The target is an HTH cro/C1-type domain-containing protein: MTKKVAAKRSPVVFPKNRKILEQLGENIRLACKRRAYTQTLISERTGLGRLTIRKIEQGDPTVSIGHYVAVLSVLGLVEDFAQVANDDELGRKLQDIKLLGEQKRHSQ

The starting nanobody, numbered sequentially along its chain, is: QVQLQESGGGLVQAGGSLRLSCAVSGITFSKFNMYWYRQAPGKQRELVAIIFSVGFINYADSAKGRFTISRDNTKNTVYLQMDNLKPEDTAVYYCNAWRDDEDYWGQGTQVTVSS

Modelled complex:
Amino acid sequence: MTKKVAAKRSPVVFPKNRKILEQLGENIRLACKRRAYTQTLISERTGLGRLTIRKIEQGDPTVSIGHYVAVLSVLGLVEDFAQVANDDELGRKLQDIKLLGEQKRHSQ
Amino acid sequence: QVQLQESGGGLVQAGGSLRLSCAVSGITFSKFNMYWYRQAPGKQRELVAIIFSVGFINYADSAKGRFTISRDNTKNTVYLQMDNLKPEDTAVYYCNAWRDDEDYWGQGTQVTVSS
């Protein structure tokens, strides 16, 4: 019966997708360390509380995507986010199959 | 050379409105996160509002519902619309442009709200 978490507290995130978010959080934490940006500086430059910054570094799924974007903007890494889903190899292959189907229809 | 020039400050009655502008030159404005800060006499500088290069906006609690930040990348200008002003809003308001190692500040504009 417990196949989903109650919606008003947190979203359901399957284990492999949670690991992806945790990797994002770790990447953000390391980016801060490479720049010597403290949590205090990130908090000041984003306007977010230190608890929220800590949750972002942990990949917490309850933090809004807008807050992740704010931190990535402070790090100068937000353009990586703009490239998500841009390189769509599968979508291009599906389009090719569709175009071949259209050629077959026209050649009758 | 980089320049940030605030304008639009002045004396206004409580309940009134002002619109601050900050004109920016010498940088690629669209890539910078833009900030308004304020500092009242004897107090620490405090954040008022942020507009990120990607357009996301954040406000300090004291500004929510009364102030609106915006930017116009074609005019290299950031704005702060301040409505329902209170004497507690009296301060020097500073424009700040920040990206990575680049941190530029304006000279500030005085806002005085009389009761």
């Amino acid at each position: 019966m417990t196949k989903k978490v109650a919606a008003k507290r947190s979203p359901v995130v399957f284990p492999k997708n949670r690991k992806i978010l945790e990797q994002l959080g770790e990447n953000i934490r390391l980016a801060c360390k490479r720049r010597a940006y403290t949590q205090t500086l990130i908090s000041e430059r984003t306007g977010l509380g230190r608890l929220t910054i800590r949750k972002i570094e942990q990949g917490d799924p309850t933090v809004s995507i807008g807050h992740y974007v704010a931190v990535l903007s402070v790090l100068g890494l937000v353009e990586d986010f703009a490239q998500v889903a841009n390189d769509d190899e599968l979508g291009r292959k599906l389009q090719d199959i569709k175009l071949l189907g259209e050629q077959k229809r026209h050649s009758q | 050379q980089v320049q940030l020039q605030e304008s639009g400050g002045g004396l206004v009655q409580a309940g009134g409105s002002l619109r601050l502008s900050c004109a920016v030159s010498g940088i690629t404005f669209s890539k910078f996160n833009m900030y308004w800060y304020r500092q009242a006499p004897g107090k620490q500088r405090e954040l008022v509002a942020i507009i990120f290069s990607v357009g996301f906006i954040n406000y300090a609690d004291s500004a929510k519902g009364r102030f609106t930040i915006s930017r116009d990348n074609t005019k290299n200008t950031v704005y702060l619309q301040m409505d329902n002003l209170k004497p507690e809003d009296t301060a020097v308001y500073y424009c700040n442009a920040w990206r990575d190692d680049e941190d530029y500040w304006g000279q500030g504009t005085q806002v005085t709200v009389s009761s």

All structures and binding changes described here are computed predictions, and none has been checked by experiment.

Round 1 makes the binder replacements Y35F, F52A and F56V, and predicted binding is weaker than for the starting design, which remains the baseline. Binder Tyr35 lies against target Arg45 and hydrogen-bonds to its backbone, Phe52 covers target Thr46, Ala70 and Ser73, and Phe56 meets target Gly66. The variant cannot be placed reliably, but losing a hydroxyl and two rings plausibly weakens these contacts.

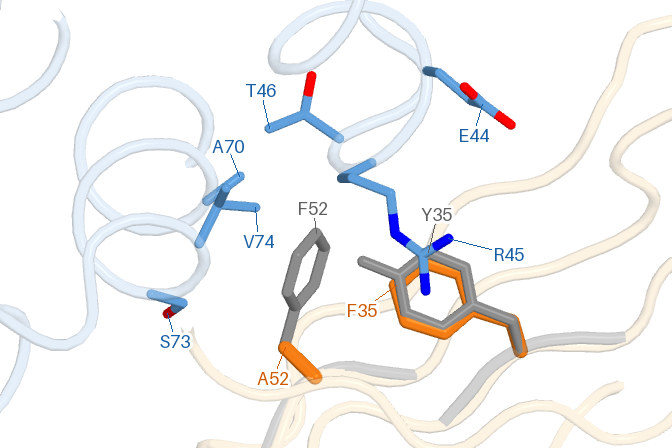
F52A and Y35F overlaid on the baseline pose near target Arg45, Thr46 and Ala70, with old side chains gray, new ones orange and target residues blue. Each close-up shows one of several predicted models, with close polar atoms joined by dashes; only those that persist from model to model count as bonds in the text.

Round 2 combines Y35D, N58V and D100M and comes out behind in the prediction. In the baseline, binder Asn58 hydrogen-bonds to the backbone of target Thr46, and the Asp100 backbone bonds to target Tyr37. Valine has no polar group to stand in for the amide, though without a dependable model no single replacement can be blamed.

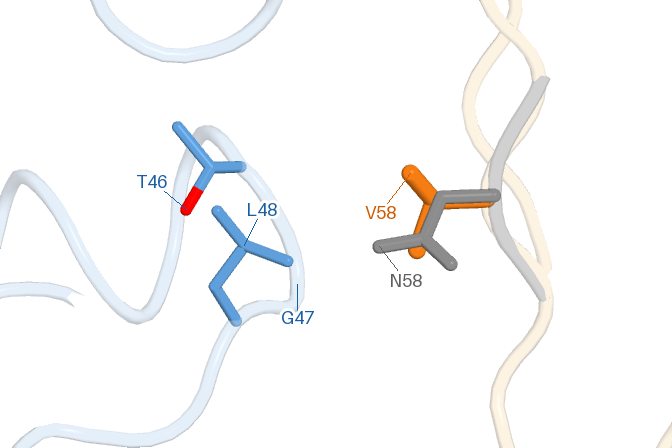
N58V overlaid on the baseline pose beside target Thr46, Gly47 and Leu48.

Round 3, with N58D, D100K and D103Q, is computed to be unfavorable. The new contacts are uncertain. Aspartate at binder position 58 cannot donate a hydrogen bond to the target backbone, and Gln103 removes a negative charge at the edge of target Arg45, so either may contribute.

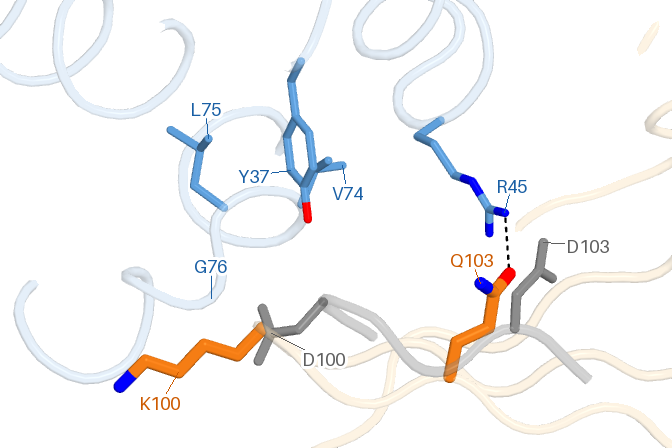
D100K and D103Q near target Tyr37, Arg45 and Val74.

Round 4 introduces Y35A, N58D and D101Y, for a predicted loss. Binder Asp101 only grazes target Tyr37, and the position of its successor is unresolved. Alanine, however, removes both the ring and the hydroxyl that binder Tyr35 presents to target Arg45.

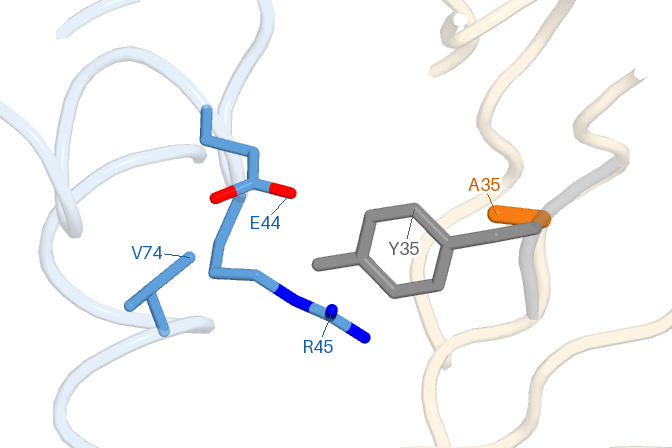
Y35A overlaid on the baseline pose near target Glu44, Arg45 and Val74.

Round 5 tests Y35D alone, which is predicted to destabilize the complex. An acid might seem a natural partner for target Arg45, but tyrosine engages that residue through packing and a backbone hydrogen bond. No reliable arrangement emerges; aspartate is probably too short for either job.

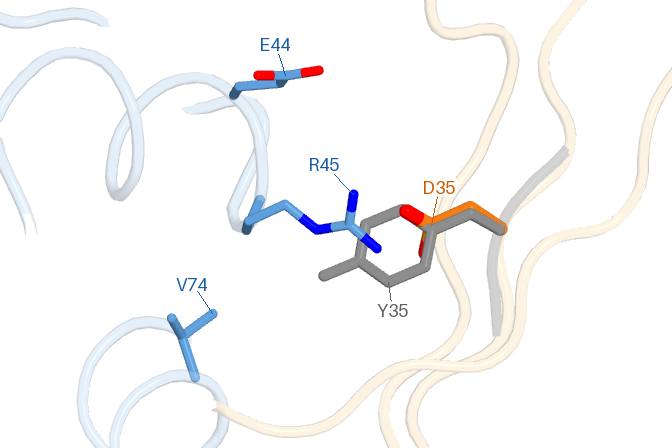
Y35D overlaid on the baseline pose near target Glu44 and Arg45.

In round 6, Y35M, I50V and F52L give weaker predicted binding. Binder Ile50 and Phe52 both rest against target Thr46 in the baseline. The variant's placement is unclear, but trimming them while removing the Tyr35 hydrogen bond may loosen the fit.

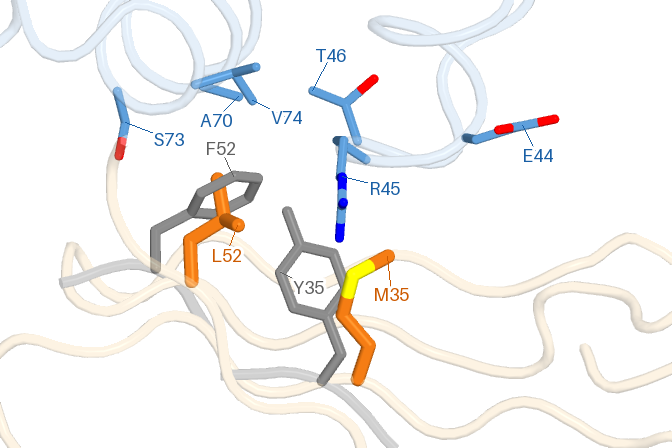
F52L and Y35M beside target Arg45, Thr46 and Ala70.

Round 7 makes W98F, D100N and D101L in CDR3, and predicted binding is stronger, so all three enter the baseline. Binder Phe98 keeps tryptophan's contacts with target Tyr37, Arg45 and Val74. Asn100 retains the backbone bond to target Tyr37 and adds a hydrogen bond to Arg35, a backbone-to-backbone bond with Val74 and contact with Leu75. Binder Leu101 lies against target Arg35 and Tyr37, whose aliphatic stem and ring suit a nonpolar neighbor. Elsewhere, binder Val54 reaches target Val69 and binder Arg99 meets target Gly76. The closer fit of the loop probably explains the gain, although the replacements cannot be credited separately.

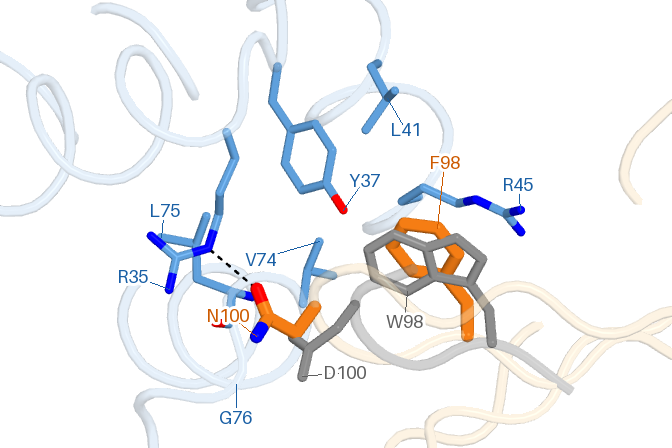
W98F and D100N among target Arg35, Tyr37, Arg45 and Val74.

Round 8 applies Y35D, N96D and F98L, with a large predicted loss. All three original side chains engage target Arg45, binder Asn96 through a hydrogen bond. The variant has no trustworthy pose, but two acids appear to be a poor substitute for rings and neutral polar groups around this arginine.

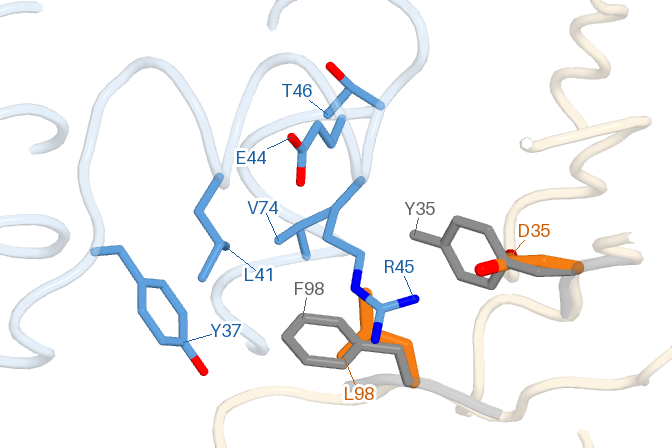
F98L and Y35D overlaid on the baseline pose near target Tyr37, Arg45 and Val74.

Round 9, with Y35F, V54I and D103N, falls far behind in the prediction. Binder Asp103 forms a salt bridge with target Arg45 in this baseline, and Val54 touches target Val69 and Val78. The new geometry is uncertain, leaving the lost charge, the missing Tyr35 hydroxyl and the bulkier isoleucine as possible causes.

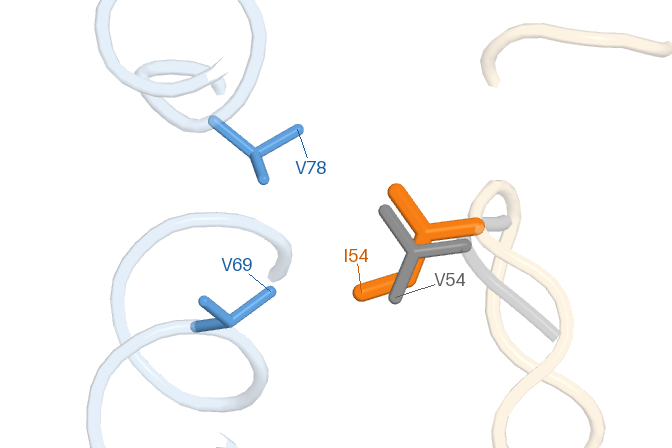
V54I beside target Val69 and Val78.

Round 10 brings R99L, N100D and L101I and is computed to be unfavorable. Binder Leu99 still touches target Gly76, and Asp100 forms a salt bridge with target Arg35. Binder Ile101 bonds to target Tyr37 through its backbone but gives up leucine's packing, and Phe98 also loses contact with that tyrosine. The lost packing may outweigh the added polar interactions.

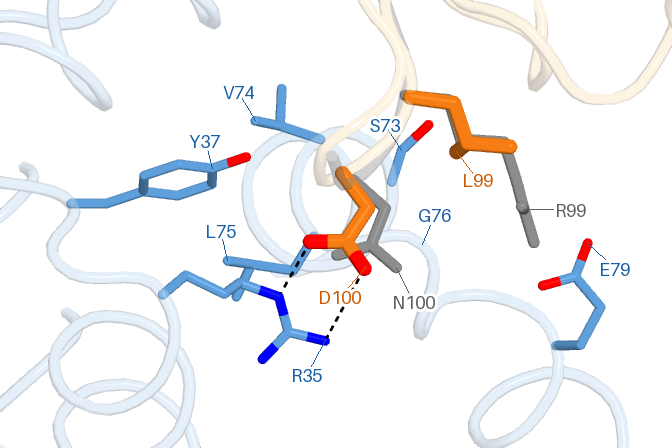
N100D and R99L near target Arg35, Tyr37 and Gly76.

With Y35R, I50L and F52Y in round 11, predicted binding is much weaker. The model does not settle on a placement. Binder Arg35 would put a positive charge beside target Arg45, while the other replacements reshape the surface facing target Thr46 and Ala70.

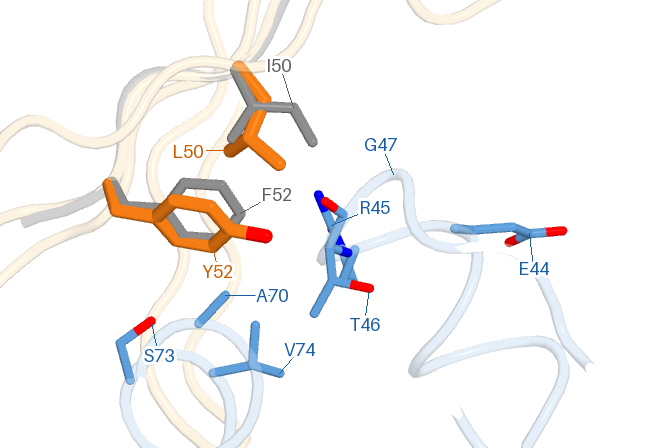
F52Y and I50L overlaid on the baseline pose near target Thr46 and Ala70.

Round 12 combines Y35H, F52L and D103Q and is predicted to destabilize the complex greatly. Its contacts cannot be read with confidence. Histidine is shorter than tyrosine and glutamine cannot form a salt bridge, so two links to target Arg45 are probably compromised.

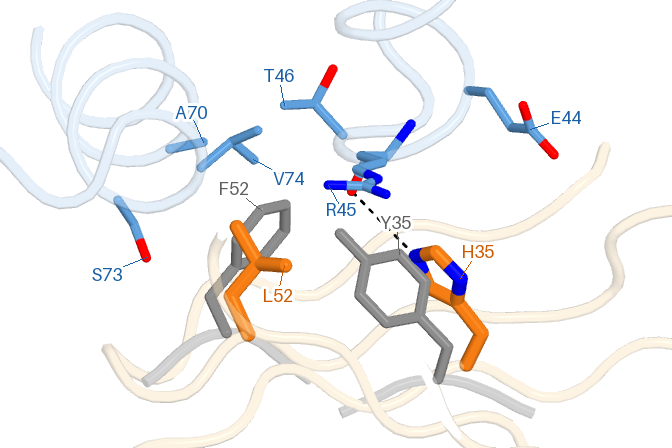
F52L and Y35H near target Arg45, Thr46 and Ala70.

In round 13, F52D, F98I and N100D produce a large predicted loss. Binder Asp52 would bring charge against target Thr46 and Ala70, where shedding water is likely costly, and Ile98 removes the ring beside target Tyr37 and Arg45. Both explanations are tentative because the pose is unreliable.

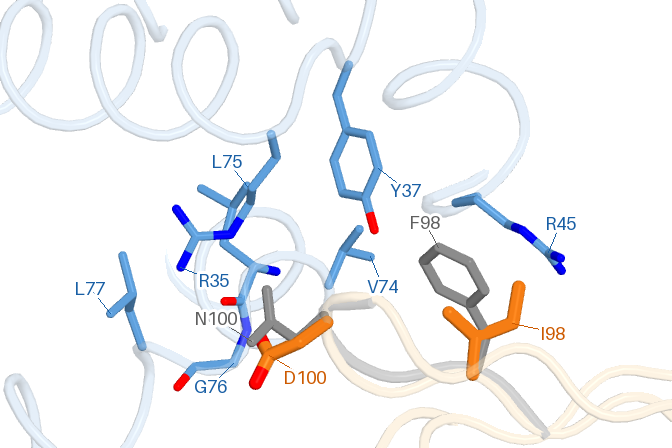
N100D and F98I overlaid on the baseline pose near target Arg35, Tyr37 and Val74.

Round 14 tests F52L alone, which comes out ahead in the prediction and joins the baseline. Binder Leu52 keeps contact with target Ala70, although it and Ile50 no longer touch target Thr46. Binder Asn33 now hydrogen-bonds to the backbone of target Ser73, the binder's framework Tyr37 bonds to target Glu44, and Phe56 shifts onto target Leu48. A smaller side chain that is still hydrophobic seems to let its neighbors settle differently. The losses in rounds 6 and 12 therefore probably reflect the accompanying replacements.

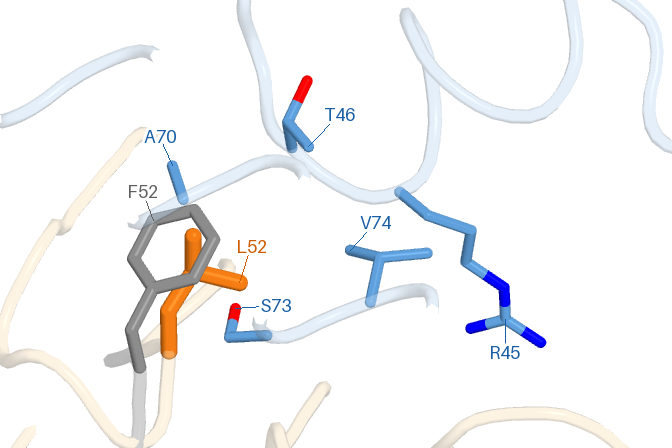
F52L beside target Thr46, Ala70 and Ser73.

Round 15 makes F32Y, L52F and R99L, and the result is computed to be strongly unfavorable. Binder position 32 has no lasting target contact either way. Phe52 regains target Thr46, but Phe56 leaves target Leu48. Binder Arg99, which in this baseline bonds to the backbone of target Gly76 and pairs with Glu79, gives way to a leucine that only brushes the surface. Both that loss and the reversal at position 52 may matter.

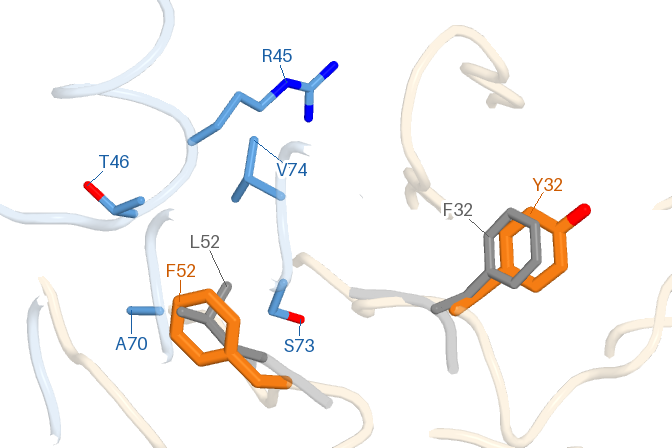
L52F and F32Y shown with target Thr46, Ala70 and Ser73.

Round 16 introduces F32E, F56H and R99G for a predicted gain, and all three are carried forward. Binder His56 trades contact with target Leu48 for contact with Ala70 and a hydrogen bond to the Thr46 backbone, something a phenyl ring cannot supply. Binder Ile50 returns to target Thr46, and Leu52 reaches target Val74. Binder Glu32 makes no steady contact, Gly99 gives up arginine's polar bonds, and Asp103 loses its salt bridge. Histidine offers the most visible explanation, but its effect is not isolated.

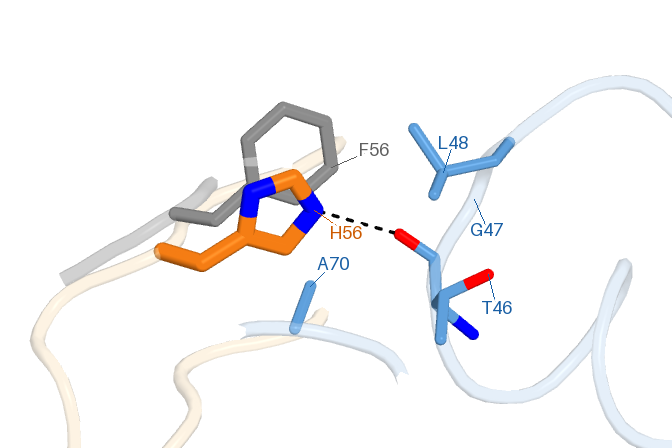
F56H near target Thr46, Leu48 and Ala70.

In round 17, I50E, V54W and H56Y make predicted binding much weaker. No dependable pose is available. Glutamate puts charge where binder Ile50 meets target Thr46, tryptophan may crowd target Val69, Ser73 and Val78, and tyrosine may be unable to reproduce histidine's hydrogen bond.

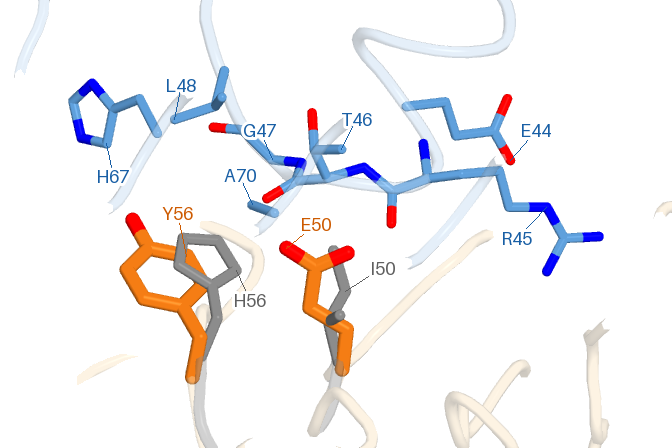
I50E and H56Y overlaid on the baseline pose near target Thr46, Gly47 and Ala70.

Round 18, with N33R, Y35F and L52F, comes out far behind in the prediction. Binder Asn33 bonds to both the backbone and the side chain of target Ser73, a close fit that arginine is unlikely to match. The variant's contacts are uncertain, but it also lacks the Tyr35 hydroxyl and restores the bulkier residue at position 52.

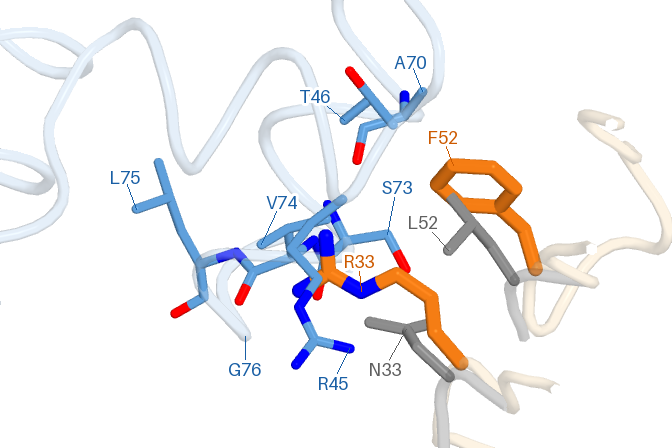
N33R and L52F overlaid on the baseline pose near target Ala70, Ser73 and Val74.

The best design is that of round 16, carrying F32E, F52L, F56H, W98F, R99G, D100N and D101L. Its predicted binding is much stronger than that of the starting nanobody, and its interface is modelled with moderate confidence.

Its sequence is: QVQLQESGGGLVQAGGSLRLSCAVSGITFSKENMYWYRQAPGKQRELVAIILSVGHINYADSAKGRFTISRDNTKNTVYLQMDNLKPEDTAVYYCNAFGNLEDYWGQGTQVTVSS

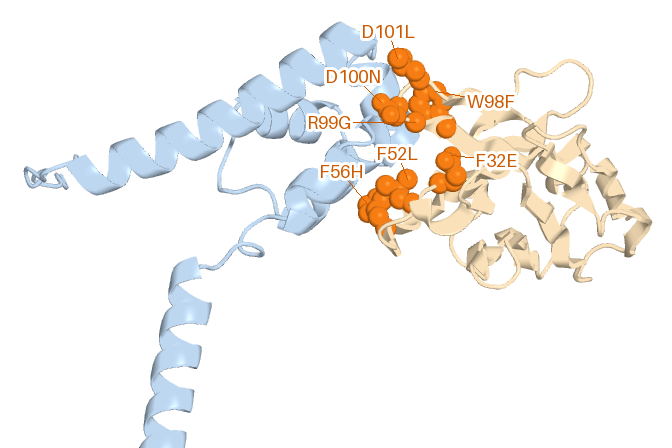
The final complex, with the target pale blue, the binder pale orange and side chains that differ from the start as orange spheres.

The predictions favor a binder that surrounds target Arg45 with aromatic rings and neutral hydrogen-bonding groups, here the binder's Tyr35, Tyr37, Asn96 and Phe98. Across target Thr46, Val69, Ala70 and Val74, they favor medium-sized hydrophobic side chains at binder positions 50, 52 and 54. Compact polar residues flank these, with binder Asn33 and Ser53 bonding to target Ser73 and His56 to the target's Thr46 backbone. In CDR3, the preferred combination has an amide at 100 and leucine at 101 against target Arg35 and Tyr37.

The predictions disfavor every variant that replaces binder Tyr35, although only aspartate is tested alone. Combinations that put acids at binder positions 50 or 52, add bulk at 33 or 54, or remove the ring at 98 also fare poorly. Salt bridges are an unreliable guide here, since predicted binding can weaken as one appears and strengthen as others vanish; close packing and well-placed hydrogen bonds seem to count for more.